Fitting a nanobody to the protein component of ribonuclease P

How can a binder grip a surface where arginines and an aspartate lie among greasy side chains? Nonpolar groups gain from being buried, but charged groups resist losing their water unless a polar partner takes its place. That is the problem at this site on the ribonuclease P protein component from an Actinomycetota bacterium. Every structure and outcome here is a prediction, and none rests on a binding measurement.

The target sequence is MLARDQRLHPRSRVRSTIRHGRRVRSGPIVVHYVPDLARPRAAVVVGRGFGGAVQRHRRQRQVRHALADVWDRLPGGSYVVRALPADATYQELTHSLEAAVSRL

The starting nanobody sequence is QVQLQESGGGLVQAGGSLRLSCTASGRTSSIIAMGWFRQAPGKEREFVATVNLIIDTLDYADSVKGRFTISRDNAKNTVYLQMNSLKPEDTAVYYCAAAPVRSEYGPNYLDYWGQGTQVTVSS

Predicted complex (target, then binder):
């Protein structure tokens, strides 16, 4: 789970990161990344293609947990992690996230 | 490839102000952020402030918010750190740093660093 100081805010920075960030797709996720000297901050985005609010909230929690697992390996900067509408286990999400991070 | 030159360090009394400058030269088109770190004796280097050159955002360490301001002069590839309300705990060597465009396939990326400038705040 991401701490308050690990979250990317406000929404304008989330949009800037998506618009200008380097884009890496890994399986069921897309990572947008803008490098910076500051410590990492991240936002998780789950699209409407995931069905209802409960399903989206669950996937958001899964991705946030996966981010926490890799946090110490993240280079500094701004991250937006988008979950694509696909079936994936938590282990698959974590592996995909680790793979995306290694390609940054 | 990129060289960073700091200036503006010195001795100042508590409550005073100081302005640091850092000019980048060389392949400066590859730089995506510039900023400042500091290292006090016996402590690890810590982040102070950054300006992101891609999205024009500023970030500060909590310990300096409200007292320090980072700014840039795009035409001169220069960033400034205006340090106000200085305290003895701000005493440190201040390093300019620059982040390059990162490789798509490498976990090994190197920031560029200046040689540092001493800031000493006396009470």

Residues are numbered sequentially along each chain, without an antibody numbering scheme. In the starting model, the target's loop residue L37 lies among the binder's A33, F37, T50, A97, A99 and D111. The neighboring target residue D36 hydrogen-bonds with T50 and N52 of the binder's CDR2, while CDR3 reaches the target's R22. All swaps are in the binder, and each variant is made from and compared with the reference, the best design so far.

Should N52G with S103Q go into the affinity-maturation round? No; the pair is predicted to undermine binding severely. The binder's N52 hydrogen-bonds to the target's D36 and to the backbone of P35, whereas its S103 only grazes the target's L104. The variant has no reliably modelled position on the target. Glycine has no side chain to make those bonds, so N52G is the likelier cause.

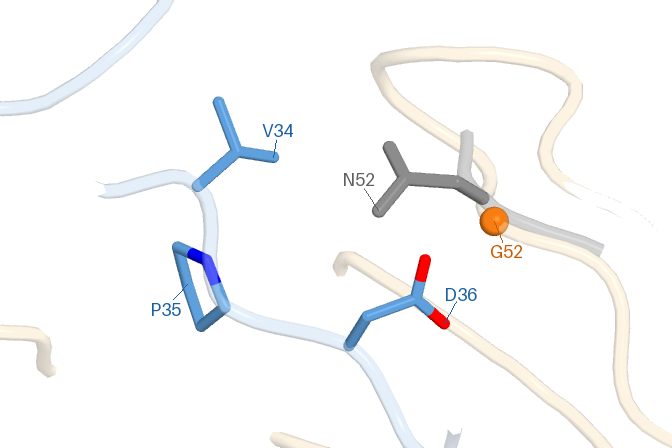
N52G beside target V34, P35 and D36, with the old side chain gray, the new one orange and target residues blue, as in all the close-ups. Only one of the repeated predictions is pictured each time, with dashes for its possible hydrogen bonds; the discussion ignores those that don't recur across predictions.

Determine whether the R102D, Y105P variant retains, exceeds or falls short of the reference's binding. It falls short in the prediction. The backbone of the binder's R102 hydrogen-bonds to the target's R22, but aspartate there keeps no lasting contact. Proline at 105 settles against the target's L104, replacing the tyrosine's glancing contacts. Either swap could reshape CDR3, so the loss cannot be assigned to one.

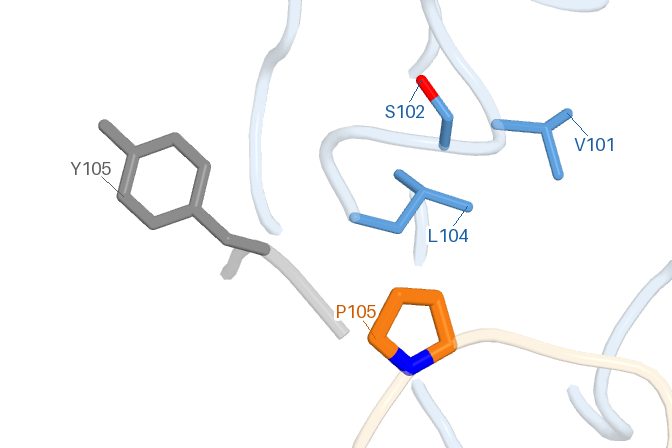
Y105P near target V101, S102 and L104, with the old binder laid onto the new pose.

Might P107S with Y109K make this nanobody a weaker binder? Not weaker, just about equivalent in the model. Neither CDR3 position holds a steady contact before or after. Elsewhere, the backbone of the binder's L58 gains a hydrogen bond to the target's R13, while the binder's K65 comes near the like charge of the target's R41. The reference stays.

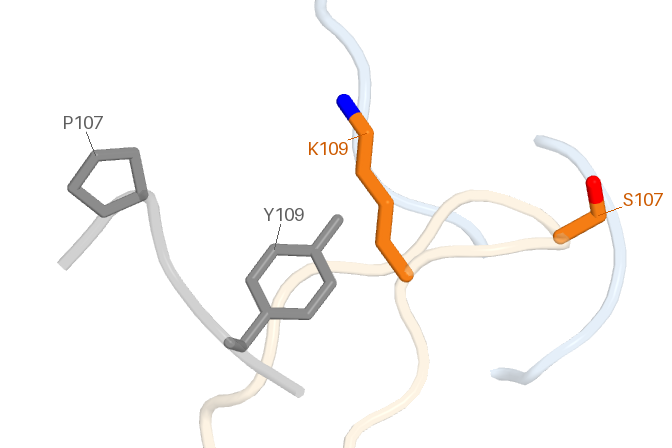
P107S and Y109K, with the old binder laid onto the new pose and no target residue close enough to draw.

Relative to the reference, is the A33M, A99F variant a tighter or a looser binder? Much looser, by prediction. The binder's A33 rests against the target's D36 and L37, and its A99 also touches L37. With both enlarged, no dependable complex emerges. Together they may crowd the target's loop, though either could be responsible alone.

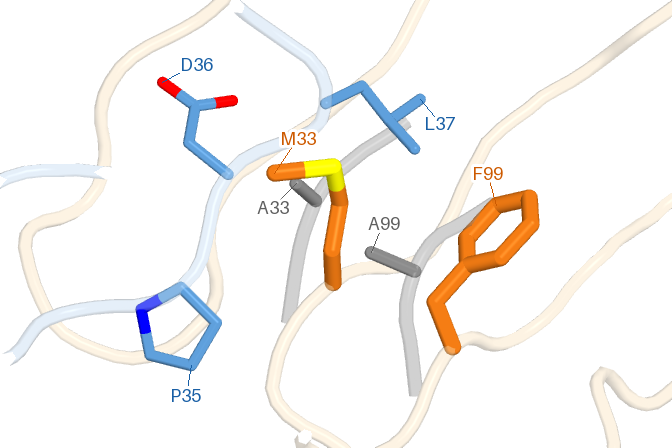
A33M and A99F with target P35, D36 and L37.

Should N52K with D59E go forward? No; predicted binding falls sharply. Lysine might seem a good partner for the target's D36, but it is longer than asparagine and cannot offer the same compact hydrogen bonding. Glutamate keeps the charge that the binder's D59 uses in a salt bridge with the target's R41, but extends its reach. The placement becomes uncertain, possibly because the polar groups no longer line up.

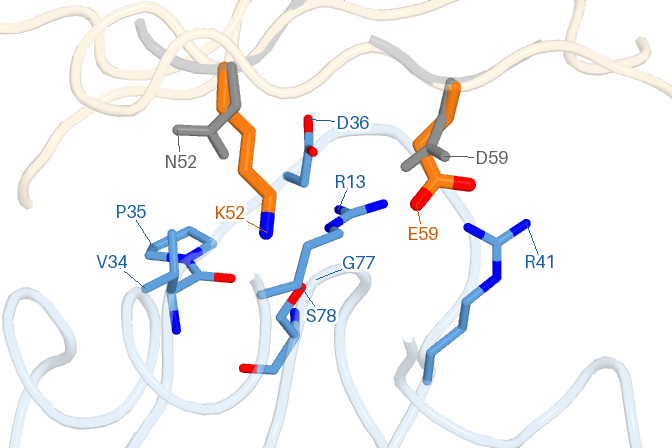
N52K and D59E near target R13, P35, D36 and R41, with the variant laid onto the earlier design's pose.

Does the N52Y, I55V variant retain, exceed or fall short of the reference's binding? It is computed to fall far short. Tyrosine puts a large ring where the binder's asparagine bonds to target P35 and D36. Valine trims the binder's I55, which nestles against target S16, H20 and V34. No convincing pose remains. Another loss involving position 52 casts suspicion there, without clearing I55V.

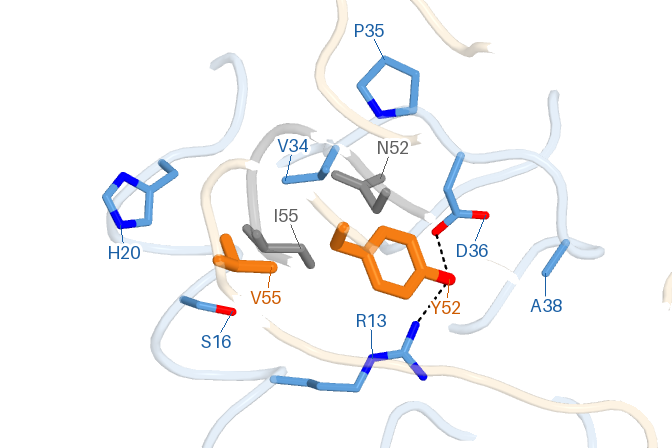
N52Y and I55V among target S16, H20, V34, P35 and D36.

Would G35N with D59N weaken the binder? Yes, greatly, according to the prediction. The binder's G35, in CDR1, only brushes the target's L37, and asparagine adds polar bulk beside that leucine. D59N removes the charge that pairs with the target's R41. Both are plausible costs, and without a trustworthy pose this variant cannot separate them.

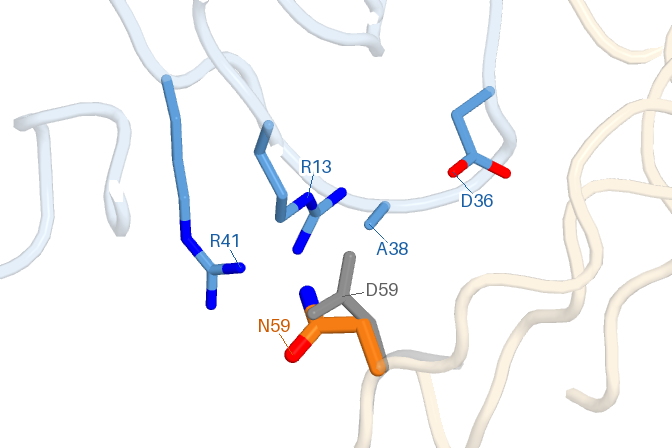
D59N near target R13, D36, A38 and R41, with the variant laid onto the earlier design's pose.

Is the A33N, Y109F variant tighter or looser than the reference? Far looser in the model, which finds no secure fit. The binder's Y109 has no stable target contact, so losing its hydroxyl seems the smaller disturbance. More probably, asparagine is too large or too polar for the space that the binder's A33 fills beside target D36 and L37.

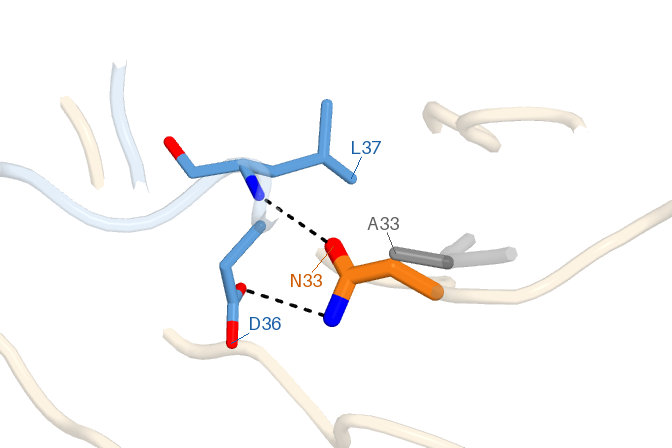
A33N beside target D36 and L37.

Should S103G with Y109T go into the maturation round? It is optional; predicted binding is essentially unaffected, and the reference is kept. The binder's residue 103 trades a faint touch on the target's L104 for one on the target's R22, and residue 109 still makes no regular contact. Neither original side chain appears to bear much load.

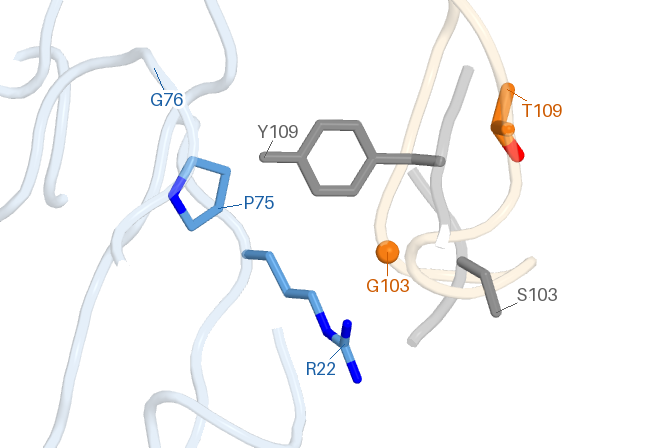
S103G and Y109T with target R22, P75 and G76.

Determine how the G35Y, Y109R variant compares with the reference's binding. It is predicted to fall well short, with no settled binding arrangement. The binder's position 109 has already accepted a positive charge in lysine, which points to G35Y. A tyrosine ring in place of glycine could take up room that the target's L37 needs.

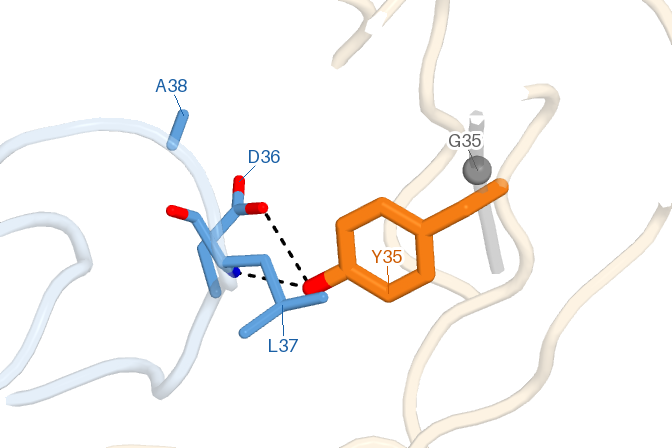
G35Y near target D36, L37 and A38.

Could G35K with D59N make this a weaker binder? Yes, a far weaker one, as computed. Lysine brings length and charge next to the target's nonpolar L37, while the binder's residue 59 again loses its charge opposite the target's R41. The complex cannot be placed with confidence. Asparagine, tyrosine and lysine at binder position 35 differ chemically but all add bulk, which suggests that space is the constraint.

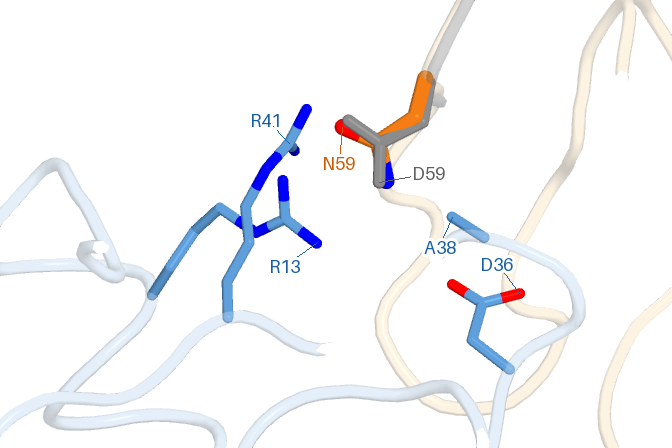
D59N with target R13, D36, A38 and R41, the variant laid onto the earlier design's pose.

Compared with the reference, does the N52S, D59E variant bind more tightly or more loosely? More loosely in the prediction, and its pose is unreliable. Serine can hydrogen-bond, but may be too short to engage both target P35 and D36. The loss is milder than with N52K and the same D59E, so serine seems better tolerated than lysine. What the longer acid does opposite the target's R41 remains unresolved.

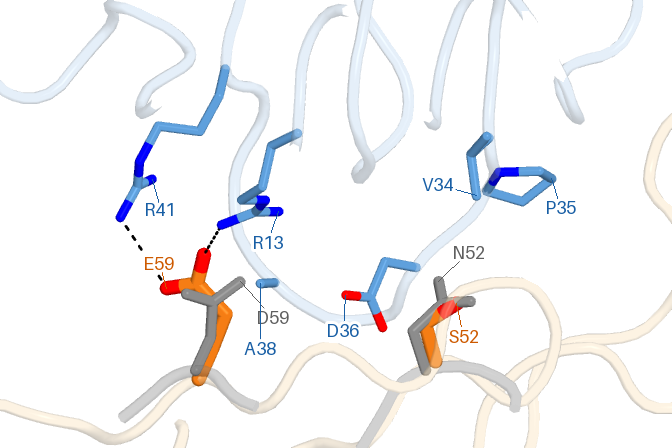
N52S and D59E near target R13, P35, D36 and R41.

Should A99L with Y109P be taken into maturation? Yes; the pair is predicted to boost binding, and this variant becomes the reference. Alanine at binder position 99 touches only the target's L37, whereas leucine lies along P35, D36 and L37. It plausibly fills spare room, being more adaptable than the phenylalanine tried earlier with A33M. Proline at 109 makes no persistent contact but could stiffen CDR3, so the credit stays with the pair.

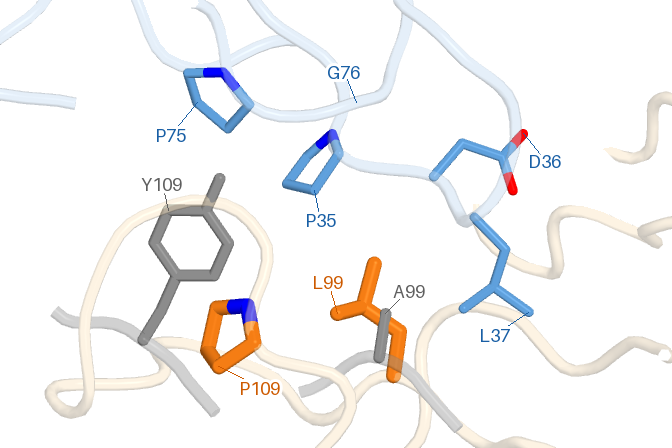
A99L and Y109P with target P35, D36, L37, P75 and G76.

Does the D59N, L110I variant retain, exceed or fall short of the new reference's binding? It retains it in the model, and neither swap is carried forward. The binder's N59 gives up the salt bridge to the target's R41, but hydrogen-bonds to R13 and still rests on A38. Position 110 has no steady contact either way. The backbones of binder L58 and S103 gain hydrogen bonds to target R13 and R22 respectively, and binder Y105 meets target Y33. The charge at 59 thus looks dispensable here, which suggests that the position 35 swaps drove the earlier losses with D59N.

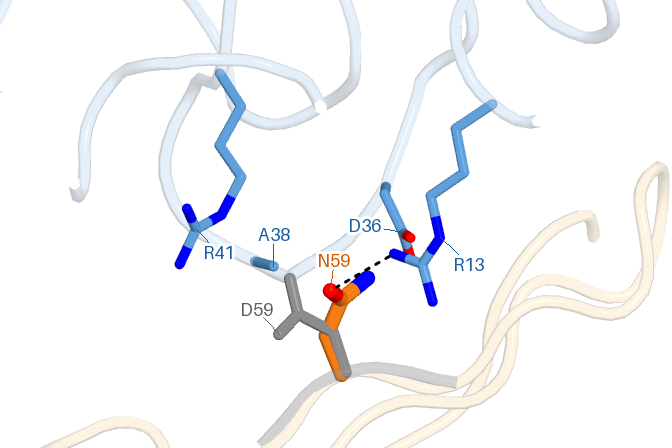
D59N among target R13, D36, A38 and R41.

Do E104S and G106L together make a weaker binder? Not weaker; stronger, in fact, by prediction, and both join the reference. Neither binder position has a steady contact just before the swaps. Now the binder's S104 hydrogen-bonds to the backbone of the target's L104. The binder's L106 leans on target P75 and S102, and its backbone bonds to that same leucine's backbone. Elsewhere, binder I54 meets target V34, binder D59 adds a salt bridge to target R13, and the backbone of binder S103 bonds to target R22, although binder A33 loses touch with target L37. CDR3 appears to gain a second foothold, with the share of each swap unknown.

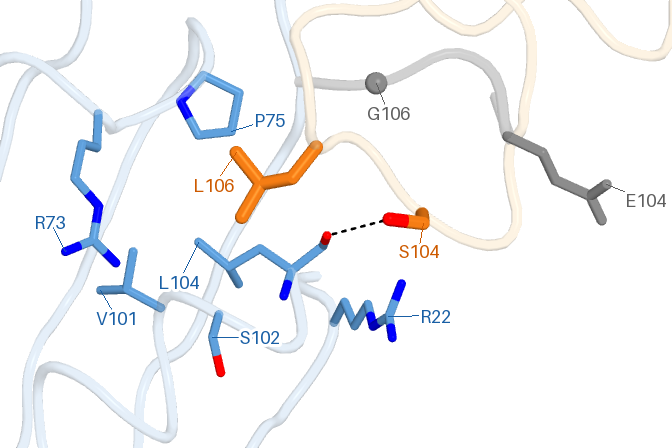
E104S and G106L near target R22, P75, S102 and L104.

Relative to this reference, is the M34F, I54V variant tighter or looser? Neither; predicted affinity about matches, and the reference stands. The binder's residue 34 only skims the target's L37 in either form, and valine at 54 keeps isoleucine's contact with the target's V34. Contacts from binder A33 to target D36 and from binder T50 to target L37 drop out at no evident cost.

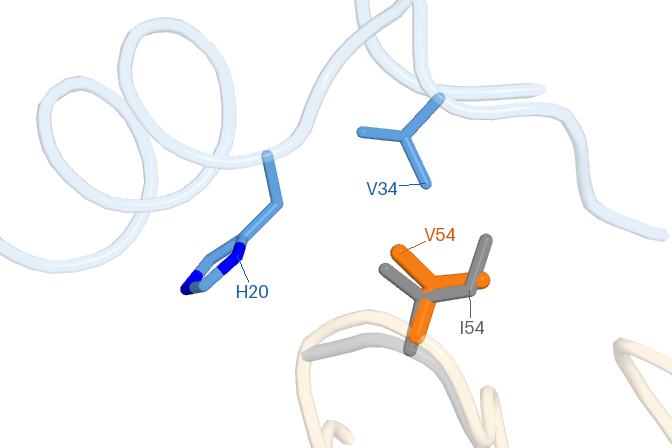
I54V beside target H20 and V34.

Should T50Y with A97W enter the maturation round? No; the pair is expected to undermine binding badly. The binder's T50 hydrogen-bonds to the target's D36 and, like the binder's A97, lines the space around the target's L37. The variant finds no credible pose. Large aromatic rings probably overfill that space, and tyrosine is unlikely to reproduce threonine's short-range bond.

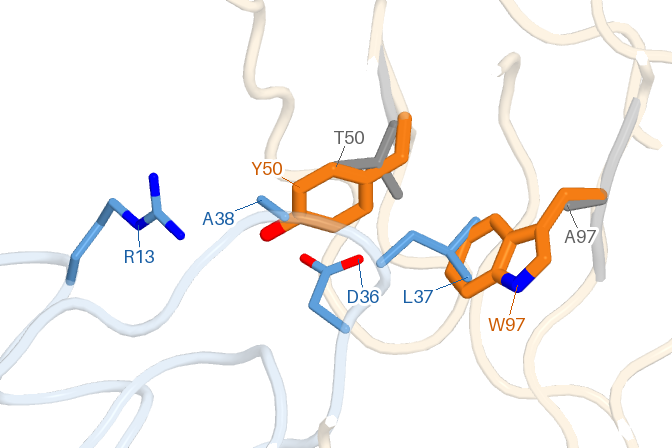
T50Y and A97W near target D36, L37 and A38, with the variant laid onto the earlier design's pose.

Determine whether the G35N, Y105T variant matches, exceeds or falls short of the reference's binding. It falls far short in the prediction, with no well-defined complex. G35N again adds bulk beside the target's L37. In this reference, the binder's Y105 spreads across target Y33, P35, P75 and L104 and shares a backbone hydrogen bond with that leucine. Threonine could not cover as much surface, but G35N may be enough to explain the loss.

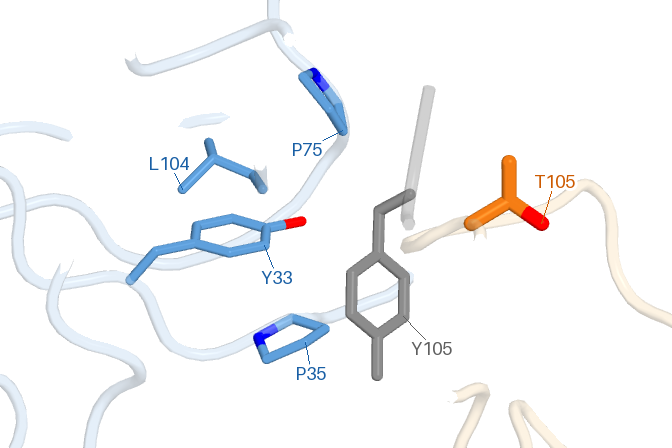
Y105T with target Y33, P35, P75 and L104.

The best design overall carries A99L, E104S, G106L and Y109P. Its predicted binding is far better than the starting nanobody's, and its interface is modelled with moderate confidence.

Its sequence is QVQLQESGGGLVQAGGSLRLSCTASGRTSSIIAMGWFRQAPGKEREFVATVNLIIDTLDYADSVKGRFTISRDNAKNTVYLQMNSLKPEDTAVYYCAALPVRSSYLPNPLDYWGQGTQVTVSS

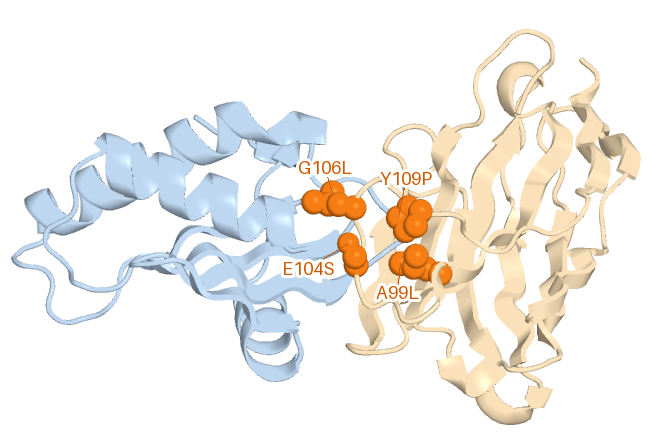
The whole final complex, with the target pale blue, the binder pale orange and the side chains that differ from the start as orange spheres.

What does this target want from a binder? The predictions favor a close fit around its P35, D36 and L37. On the binder, that means asparagine at 52 and threonine at 50 for hydrogen bonds, aromatic framework residues at 37 and 47, small residues at 33, 35 and 97, and leucine at 99. They also favor a CDR3 that reaches the target's P75 and L104, with a small polar serine at binder position 104, tyrosine at 105 and leucine at 106.

Aliphatic side chains at binder positions 54 and 55 suit the target's V34, and either aspartate or asparagine at 59 can serve the nearby target arginines. Binder positions 107, 109 and 110 make no steady contact and look more permissive. The predictions argue against replacing the binder's N52, giving its G35 a side chain, or crowding the target's L37 with larger residues at binder positions 33, 50 and 97. Because every swap came with a partner, these preferences are inferred from pairs.